# Shaping a Helical Minibinder Against a Fusobacterium DNA-Binding Protein

A lone tryptophan sits amid the binding site on this target, a DNA-binding protein from Fusobacterium. Around it lie hydrophobic side chains from loops, strands and helices, bordered by lysines and glutamates.

The target sequence: MDNKNKRSGRKTGKITVGMNHEEYIFYKLSRLSKVDKKLARAMVRDLGVWTSPKKAAAYLTKYVSTIYEKINSKEIFAKKVGNKYLILTESLVLLLEGIDN

The starting design, a 92-residue minibinder: VKEDEEERKELEELFKEARRSFIDFLEEAAEDFRRENPGASDAEFYRLYRKDIEELYTQSYRLAKYYLGRIRAEAEEEREQKKRKKKKKKKQ

Backbone model:
Amino acid sequence: MDNKNKRSGRKTGKITVGMNHEEYIFYKLSRLSKVDKKLARAMVRDLGVWTSPKKAAAYLTKYVSTIYEKINSKEIFAKKVGNKYLILTESLVLLLEGIDN
Amino acid sequence: VKEDEEERKELEELFKEARRSFIDFLEEAAEDFRRENPGASDAEFYRLYRKDIEELYTQSYRLAKYYLGRIRAEAEEEREQKKRKKKKKKKQ
């Protein structure tokens, strides 16, 4: 039950210090659980590798404004050309971490 | 074994489709640009956003590199664990 003994009592430090946005996102993606990796794969199958804010919002049952907020807060990964965004679909799974907990 | 290969082929096809869809995305973005800037050309759009467009294509390459890096990291963790076991044996 309590595997936290090694992690909570003897953490050696945070390895995310000094990471840029891209590095941080891919670090988080590399640490996804098996369940979250399967969920991410299903999202990619349904939405493609890259998706739009509108499609992401509809898929996650969120307001489009919420998706834009997450892009601006750098909680998900997106690219912008002109006034249009492409979101890395896999990074959307990071918005669901709290839900599965 | 065969199921893993099928999943890898599916992933490769998804990345191929992602690169093809970039053209559609860029055409839409150029269309929006011309709508917001009457008289502007597509050539002007591509020149103005050249670096962002180049970064978009580079990200597909970086994503593939990320998957390779994960495979390498998992192999390295296995080697580290084997090294730790051998080190413990030698000290005894």

The binder meets the tryptophan, W50, and its surroundings with two helices. Every structure and outcome here is a prediction, and none comes from a measurement. Each round applies one or more mutations to the incumbent, the best design so far, and is judged against it.

## The target's strands and tryptophan loop

Round 1 changes L to M at position 56, in the binder's second helix, where leucine rests against target K79 and L86. Computed binding goes down, and leucine stays. Methionine keeps both partners and reaches target V81, but binder F22 loses touch with target W50. A compact, branched side chain may suit this space better than a longer, flexible one.

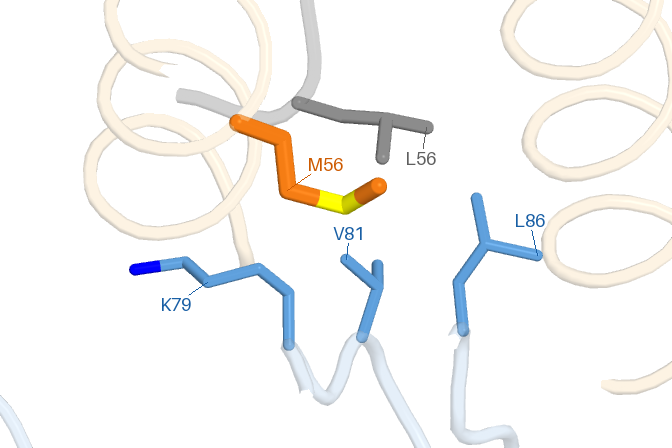
L to M at position 56, with the old side chain gray, the new one orange, and target K79, V81 and L86 blue. Only one of the repeated predictions is pictured each time, with dashes for its possible hydrogen bonds; only those that persist from model to model count as bonds in the text.

Round 2 makes three mutations in the first helix: E to A at position 7, F to T at 25 and A to S at 29. The glutamate grazes target R41, the phenylalanine covers target V81, K84, Y85 and L86, and the alanine meets K84. The combination underperforms in silico and is dropped. Threonine gives up target Y85, serine hydrogen-bonds to target N83 and the V81 backbone, and contacts with target R45 and V49 thin out. No single mutation can be blamed.

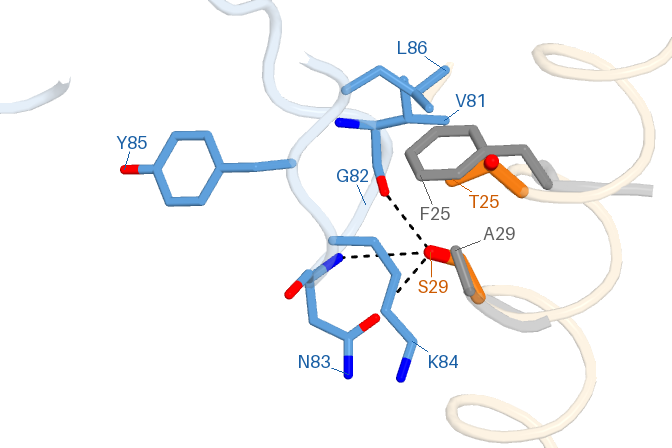
F to T at position 25 and A to S at 29, beside target V81 through L86.

Round 3 tries F to W at position 15, where the first helix leans on target V49. The variant is expected to be a weaker binder. Tryptophan finds no lasting partner, and the salt bridge from binder E10 to target R45 disappears. The larger ring probably cannot settle where phenylalanine does.

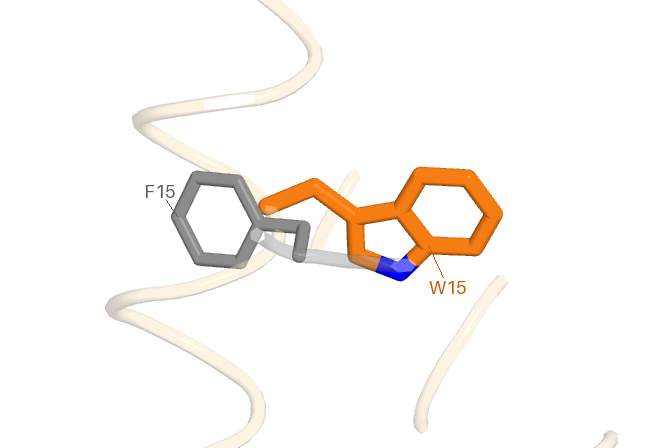
F to W at position 15, with the old binder laid onto the new pose and no target residue near enough to draw.

Round 4 changes L to Y at position 26, a first-helix contact with target V81. It comes out far behind in the prediction. The complex cannot be placed reliably, so the new contacts are unknown. Plausibly, a bulky ring with a polar tip fits poorly into the leucine's space.

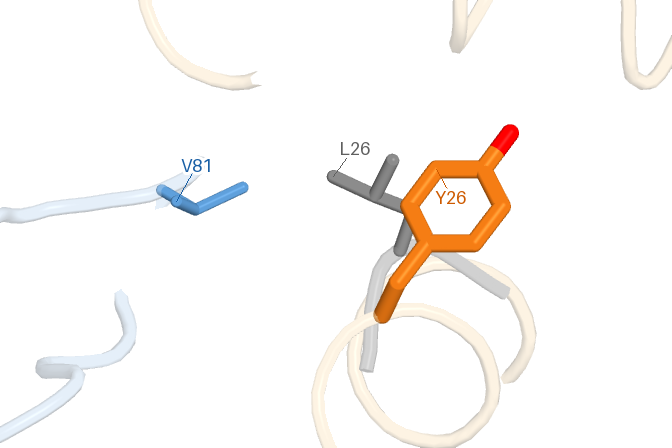
L to Y at position 26, beside target V81.

## The charged borders

Round 5 changes Y to M at position 67, in the second helix, where tyrosine hydrogen-bonds to target E90. The mutation is computed to be unfavorable. Methionine only brushes E90, and binder Q59 loses its hydrogen bond to target E22. The carboxylate of E90 likely prefers a hydrogen-bond donor, which methionine's side chain lacks.

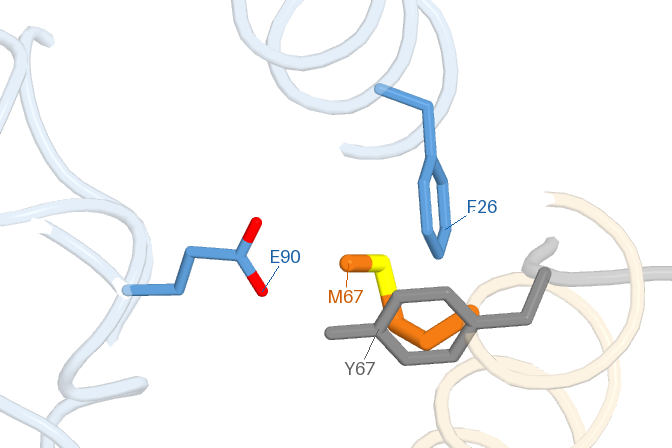
Y to M at position 67, with target F26 and E90.

Round 6 combines F to T at position 25 with E to D at 55 and Q to V at 59, both in the second helix. The phenylalanine covers the patch around target L86, the glutamate pairs with target K79, and the glutamine hydrogen-bonds to target E22 while touching W50, F77 and K79. Computed binding drops sharply, and no dependable arrangement emerges. Removing the glutamine's polar group may contribute, but the effects cannot be separated.

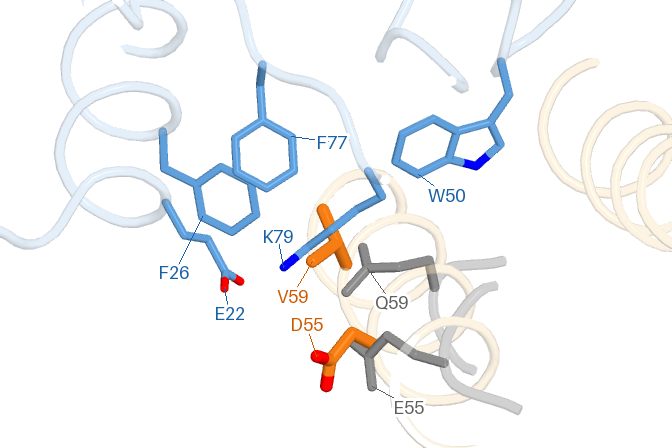
Q to V at position 59 and E to D at 55, with target E22, W50, F77 and K79.

Round 7 changes R to A at position 62, where the second helix forms a salt bridge with target E22. The variant underperforms in silico, and its position on the target is uncertain. Alanine has neither charge nor reach, which suggests that the salt bridge helps anchor the binder.

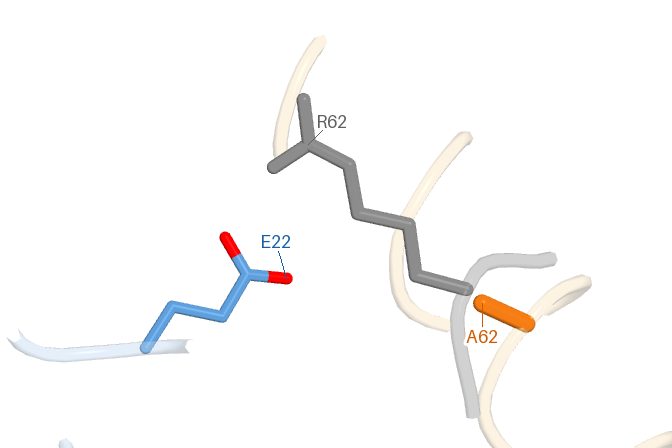
R to A at position 62, with target E22.

Round 8 tries Y to F at position 67, the hydrogen-bond partner of target E90. Computed binding goes down. Phenylalanine merely skims target V49 and E90, and binder F15 slips off V49. Because the two side chains differ only by a hydroxyl, that group appears to matter beyond the ring itself.

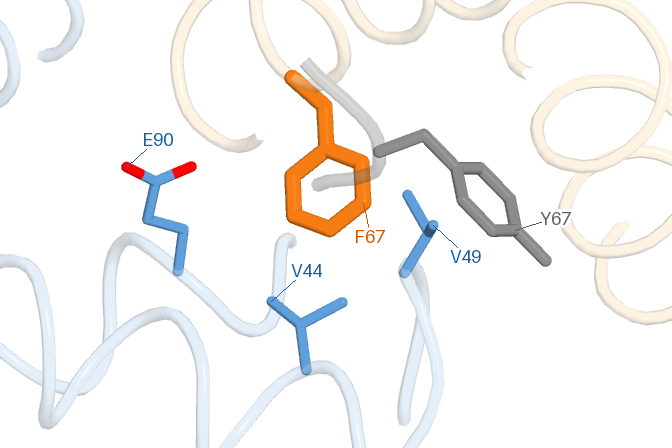
Y to F at position 67 near target V44, V49 and E90, with the old binder laid onto the new pose.

## The first helix near target V49

Round 9 changes L to I at position 11, which has no persistent contact with the target. Computed binding is essentially unchanged, so the starting design remains the incumbent. Isoleucine also stays clear of the target, which probably explains why the swap is tolerated.

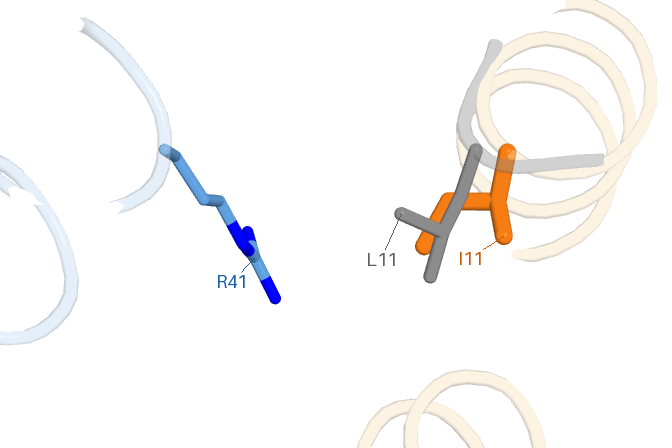
L to I at position 11, with target R41.

Round 10 changes A to F at position 18, where alanine sits against target V49. The variant comes out behind in the prediction. Phenylalanine still meets V49, and the second helix gains contact with target W50, but binder E10, F15 and F22 lose their contacts with target R45, V49 and W50, respectively. The added bulk seems to shift how the helices sit.

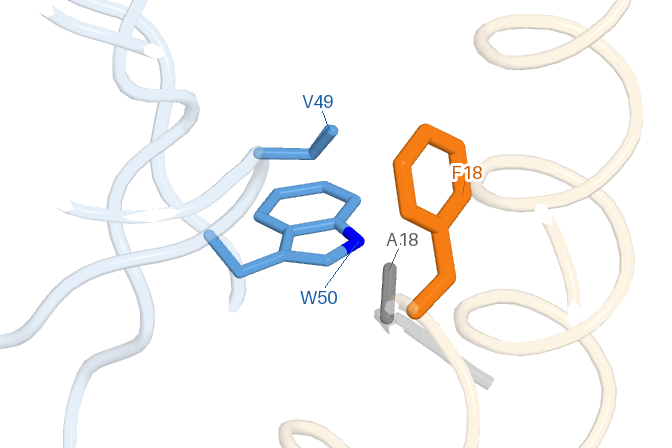
A to F at position 18, beside target V49 and W50.

Round 11 changes L to H at position 14, which lightly touches target V44 and V49. This is computed to be unfavorable. Histidine grazes only V49, while binder E10, F15 and Y67 lose their links to target R45, V49 and E90. A more polar ring at this hydrophobic edge may unsettle contacts well beyond itself.

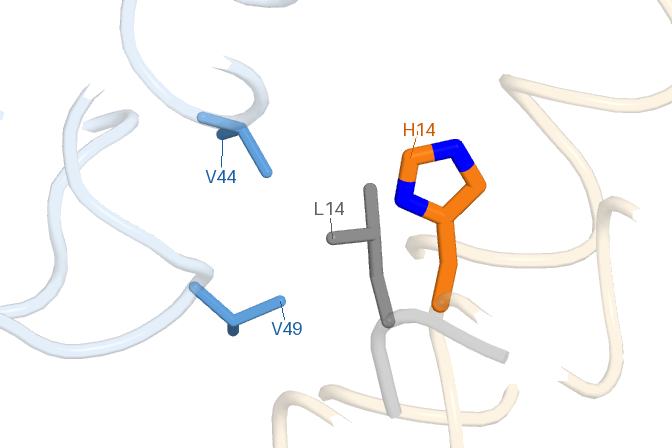
L to H at position 14, beside target V44 and V49.

## The second helix, from the strands to target E22

Round 12 combines Y to N at position 49, L to M at 56 and Q to V at 59. The tyrosine lies on target V81 and G82, the leucine on target K79 and L86, and the glutamine hydrogen-bonds to target E22. A weaker binder is expected. Asparagine bonds to the target's G82 backbone and methionine reaches target W50, while valine touches E22 without a hydrogen bond. Losing that bond is one possible cost among several.

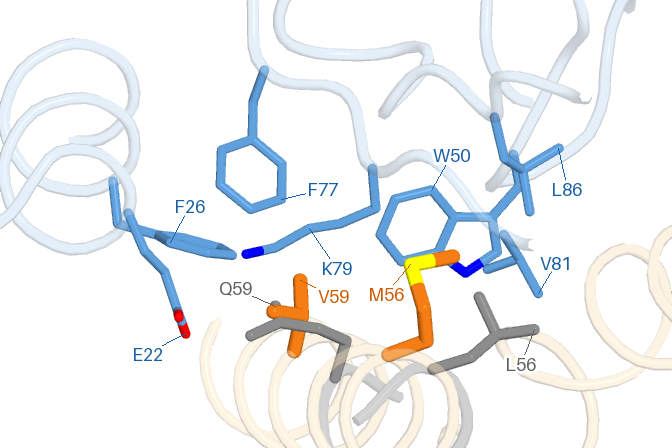
Q to V at position 59 and L to M at 56, with target E22, W50, K79 and L86.

Round 13 changes F to M at position 25, F to H at 45 and Q to E at 59. Both phenylalanines, one from each helix, contact target V81, and the glutamine bonds to target E22. The set underperforms badly in silico and yields no trustworthy geometry. Repulsion between the new glutamate and E22 is a reasonable suspect, as is poorer hydrophobic cover for V81.

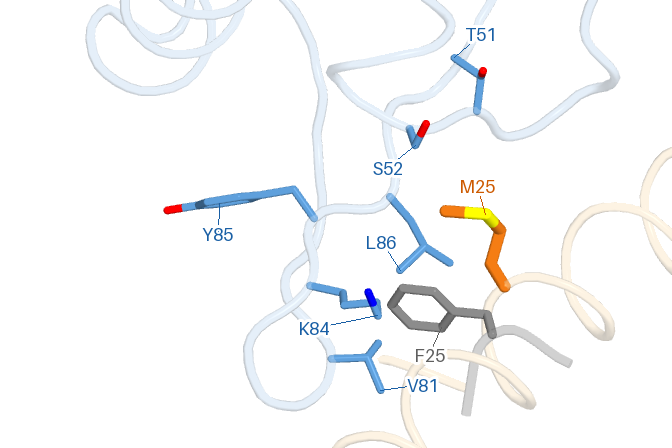
F to M at position 25, with target V81, K84, Y85 and L86.

Round 14 changes R to K at position 62, the salt-bridge partner of target E22. Computed binding goes up, and this variant becomes the incumbent. Lysine preserves the bridge, while binder E55 loosens against target K79. Together with the alanine result, this suggests that positive charge matters here, although the contacts do not explain lysine's advantage over arginine.

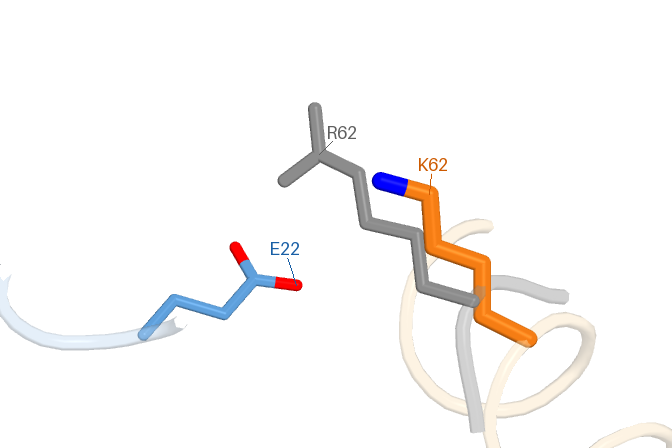
R to K at position 62, with target E22.

## Across both helices

Round 15 adds R to K at position 20, S to T at 21 and L to M at 56. The first two, in the first helix, have no stable target partners, and the leucine touches target K79 and L86. The variant falls behind the new incumbent in the prediction. Lysine stays free, threonine reaches L86, and methionine keeps the leucine's partners. The contacts show no clear cause, though this methionine is also unfavorable alone in round 1.

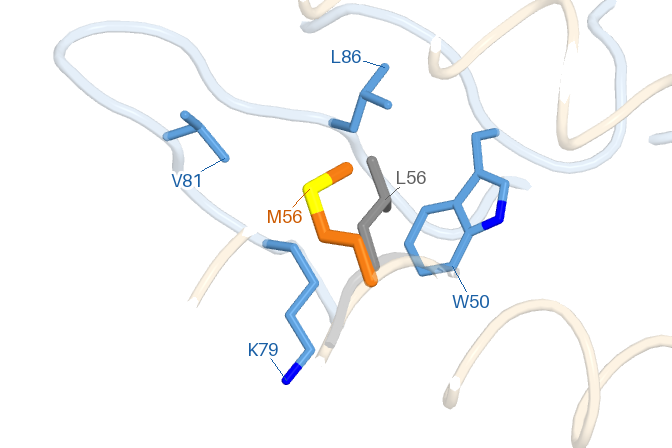
L to M at position 56, with target W50, K79, V81 and L86.

Round 16 combines F to T at position 25, E to D at 55 and Y to F at 66. In the incumbent, the phenylalanine covers target V81 and K84 through L86, the glutamate brushes target K79, and the second-helix tyrosine skims target L29 and S30. The combination outperforms in silico by a wide margin, and all three mutations carry forward.

Threonine keeps target K84 and L86, aspartate settles against K79 with a salt bridge, and the new phenylalanine nestles against target F26, L29 and S30. Binder S21 now meets target G48 and V49 and hydrogen-bonds to the W50 backbone, while binder E7, E10 and F15 lose contacts. The binder appears to reseat itself, perhaps helped by a less polar ring at 66. No mutation earns the credit alone, and those at 25 and 55 also occur in unfavorable combinations.

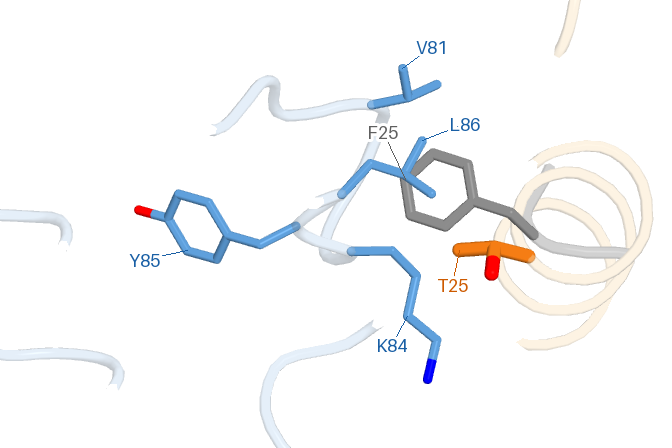
F to T at position 25, with target V81, K84, Y85 and L86.

Round 17 changes A to S at position 29, where alanine presses against target K84. The result is expected to be a much weaker binder, so alanine stays. Serine hardly reaches K84, and binder I53 and D55 no longer sit snugly against target V81 and K79. A hydroxyl may be hard to accommodate here without shifting the fit, even where it finds partners, as in round 2.

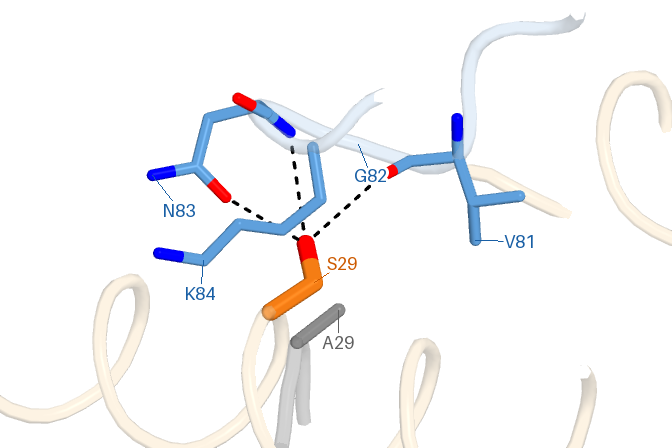
A to S at position 29, beside target V81 through K84.

Round 18 changes Q to V at position 59, Y to W at 67 and I to L at 71, all in the second helix. The glutamine and tyrosine hydrogen-bond to target E22 and E90, respectively, and the isoleucine has no regular partner. The set is computed to be strongly unfavorable. Valine trades target E22 and K79 for F26 and L88, tryptophan keeps the E90 bond and reaches target V44, and leucine stays free. Binder S21 moves its hydrogen bond from the backbone of target W50 to that of V49. The lost glutamine is again a suspect, without being isolated.

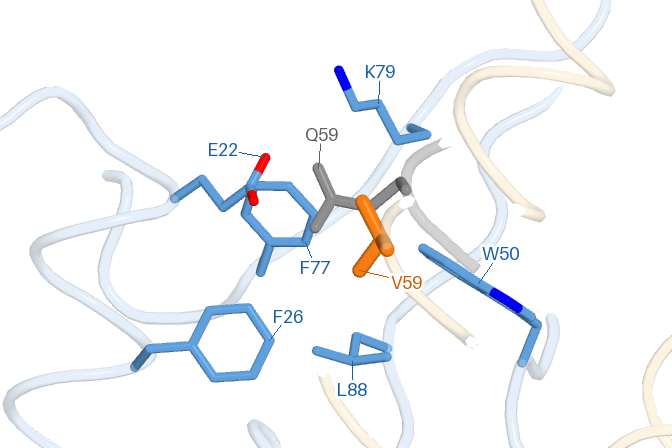
Q to V at position 59, with target E22, F26, W50, F77, K79 and L88.

## The whole interface

The best design comes from round 16 and is expected to be a far stronger binder than the start. It carries F to T at position 25, E to D at 55, R to K at 62 and Y to F at 66.

Its sequence: VKEDEEERKELEELFKEARRSFIDTLEEAAEDFRRENPGASDAEFYRLYRKDIEDLYTQSYKLAKFYLGRIRAEAEEEREQKKRKKKKKKKQ

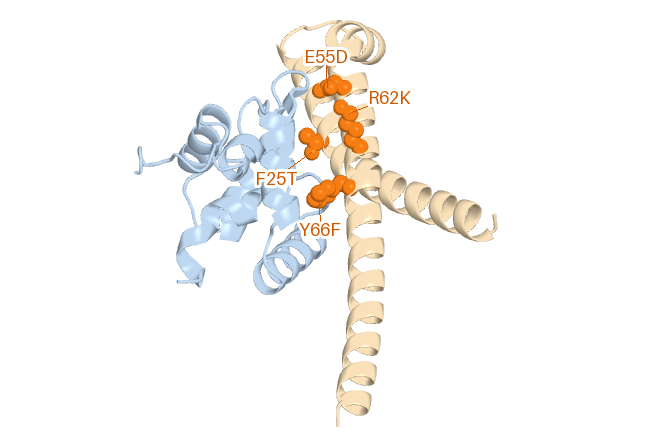
The whole final complex, with the target pale blue, the binder pale orange, and side chains that differ from the start as orange spheres.

The predictions favor a closely fitted hydrophobic center: binder F22 and L56 against target W50 and L86, binder L26 against target V81, and binder L63 and F66 around target F26. Small side chains suit the rest of the first helix's contact face, with alanines at 18 and 29 and a serine at 21 reaching the target's W50 backbone. Binder T25, D55 and F66 are supported only as a set.

Around that center, the predictions favor complementary polar partners: aspartates at 32 and 55 for target K84 and K79, glutamine at 59 and lysine at 62 for target E22, and tyrosine at 67 for target E90. They disfavor large rings at 18 and 26, serine at 29, methionine at 56, and removing the charge at 62 or the hydrogen-bond donor at 67. In the starting design, histidine at 14 and tryptophan at 15 are also unfavorable. Every combination that replaces binder Q59 falls behind in the prediction, so keeping it is the cautious choice.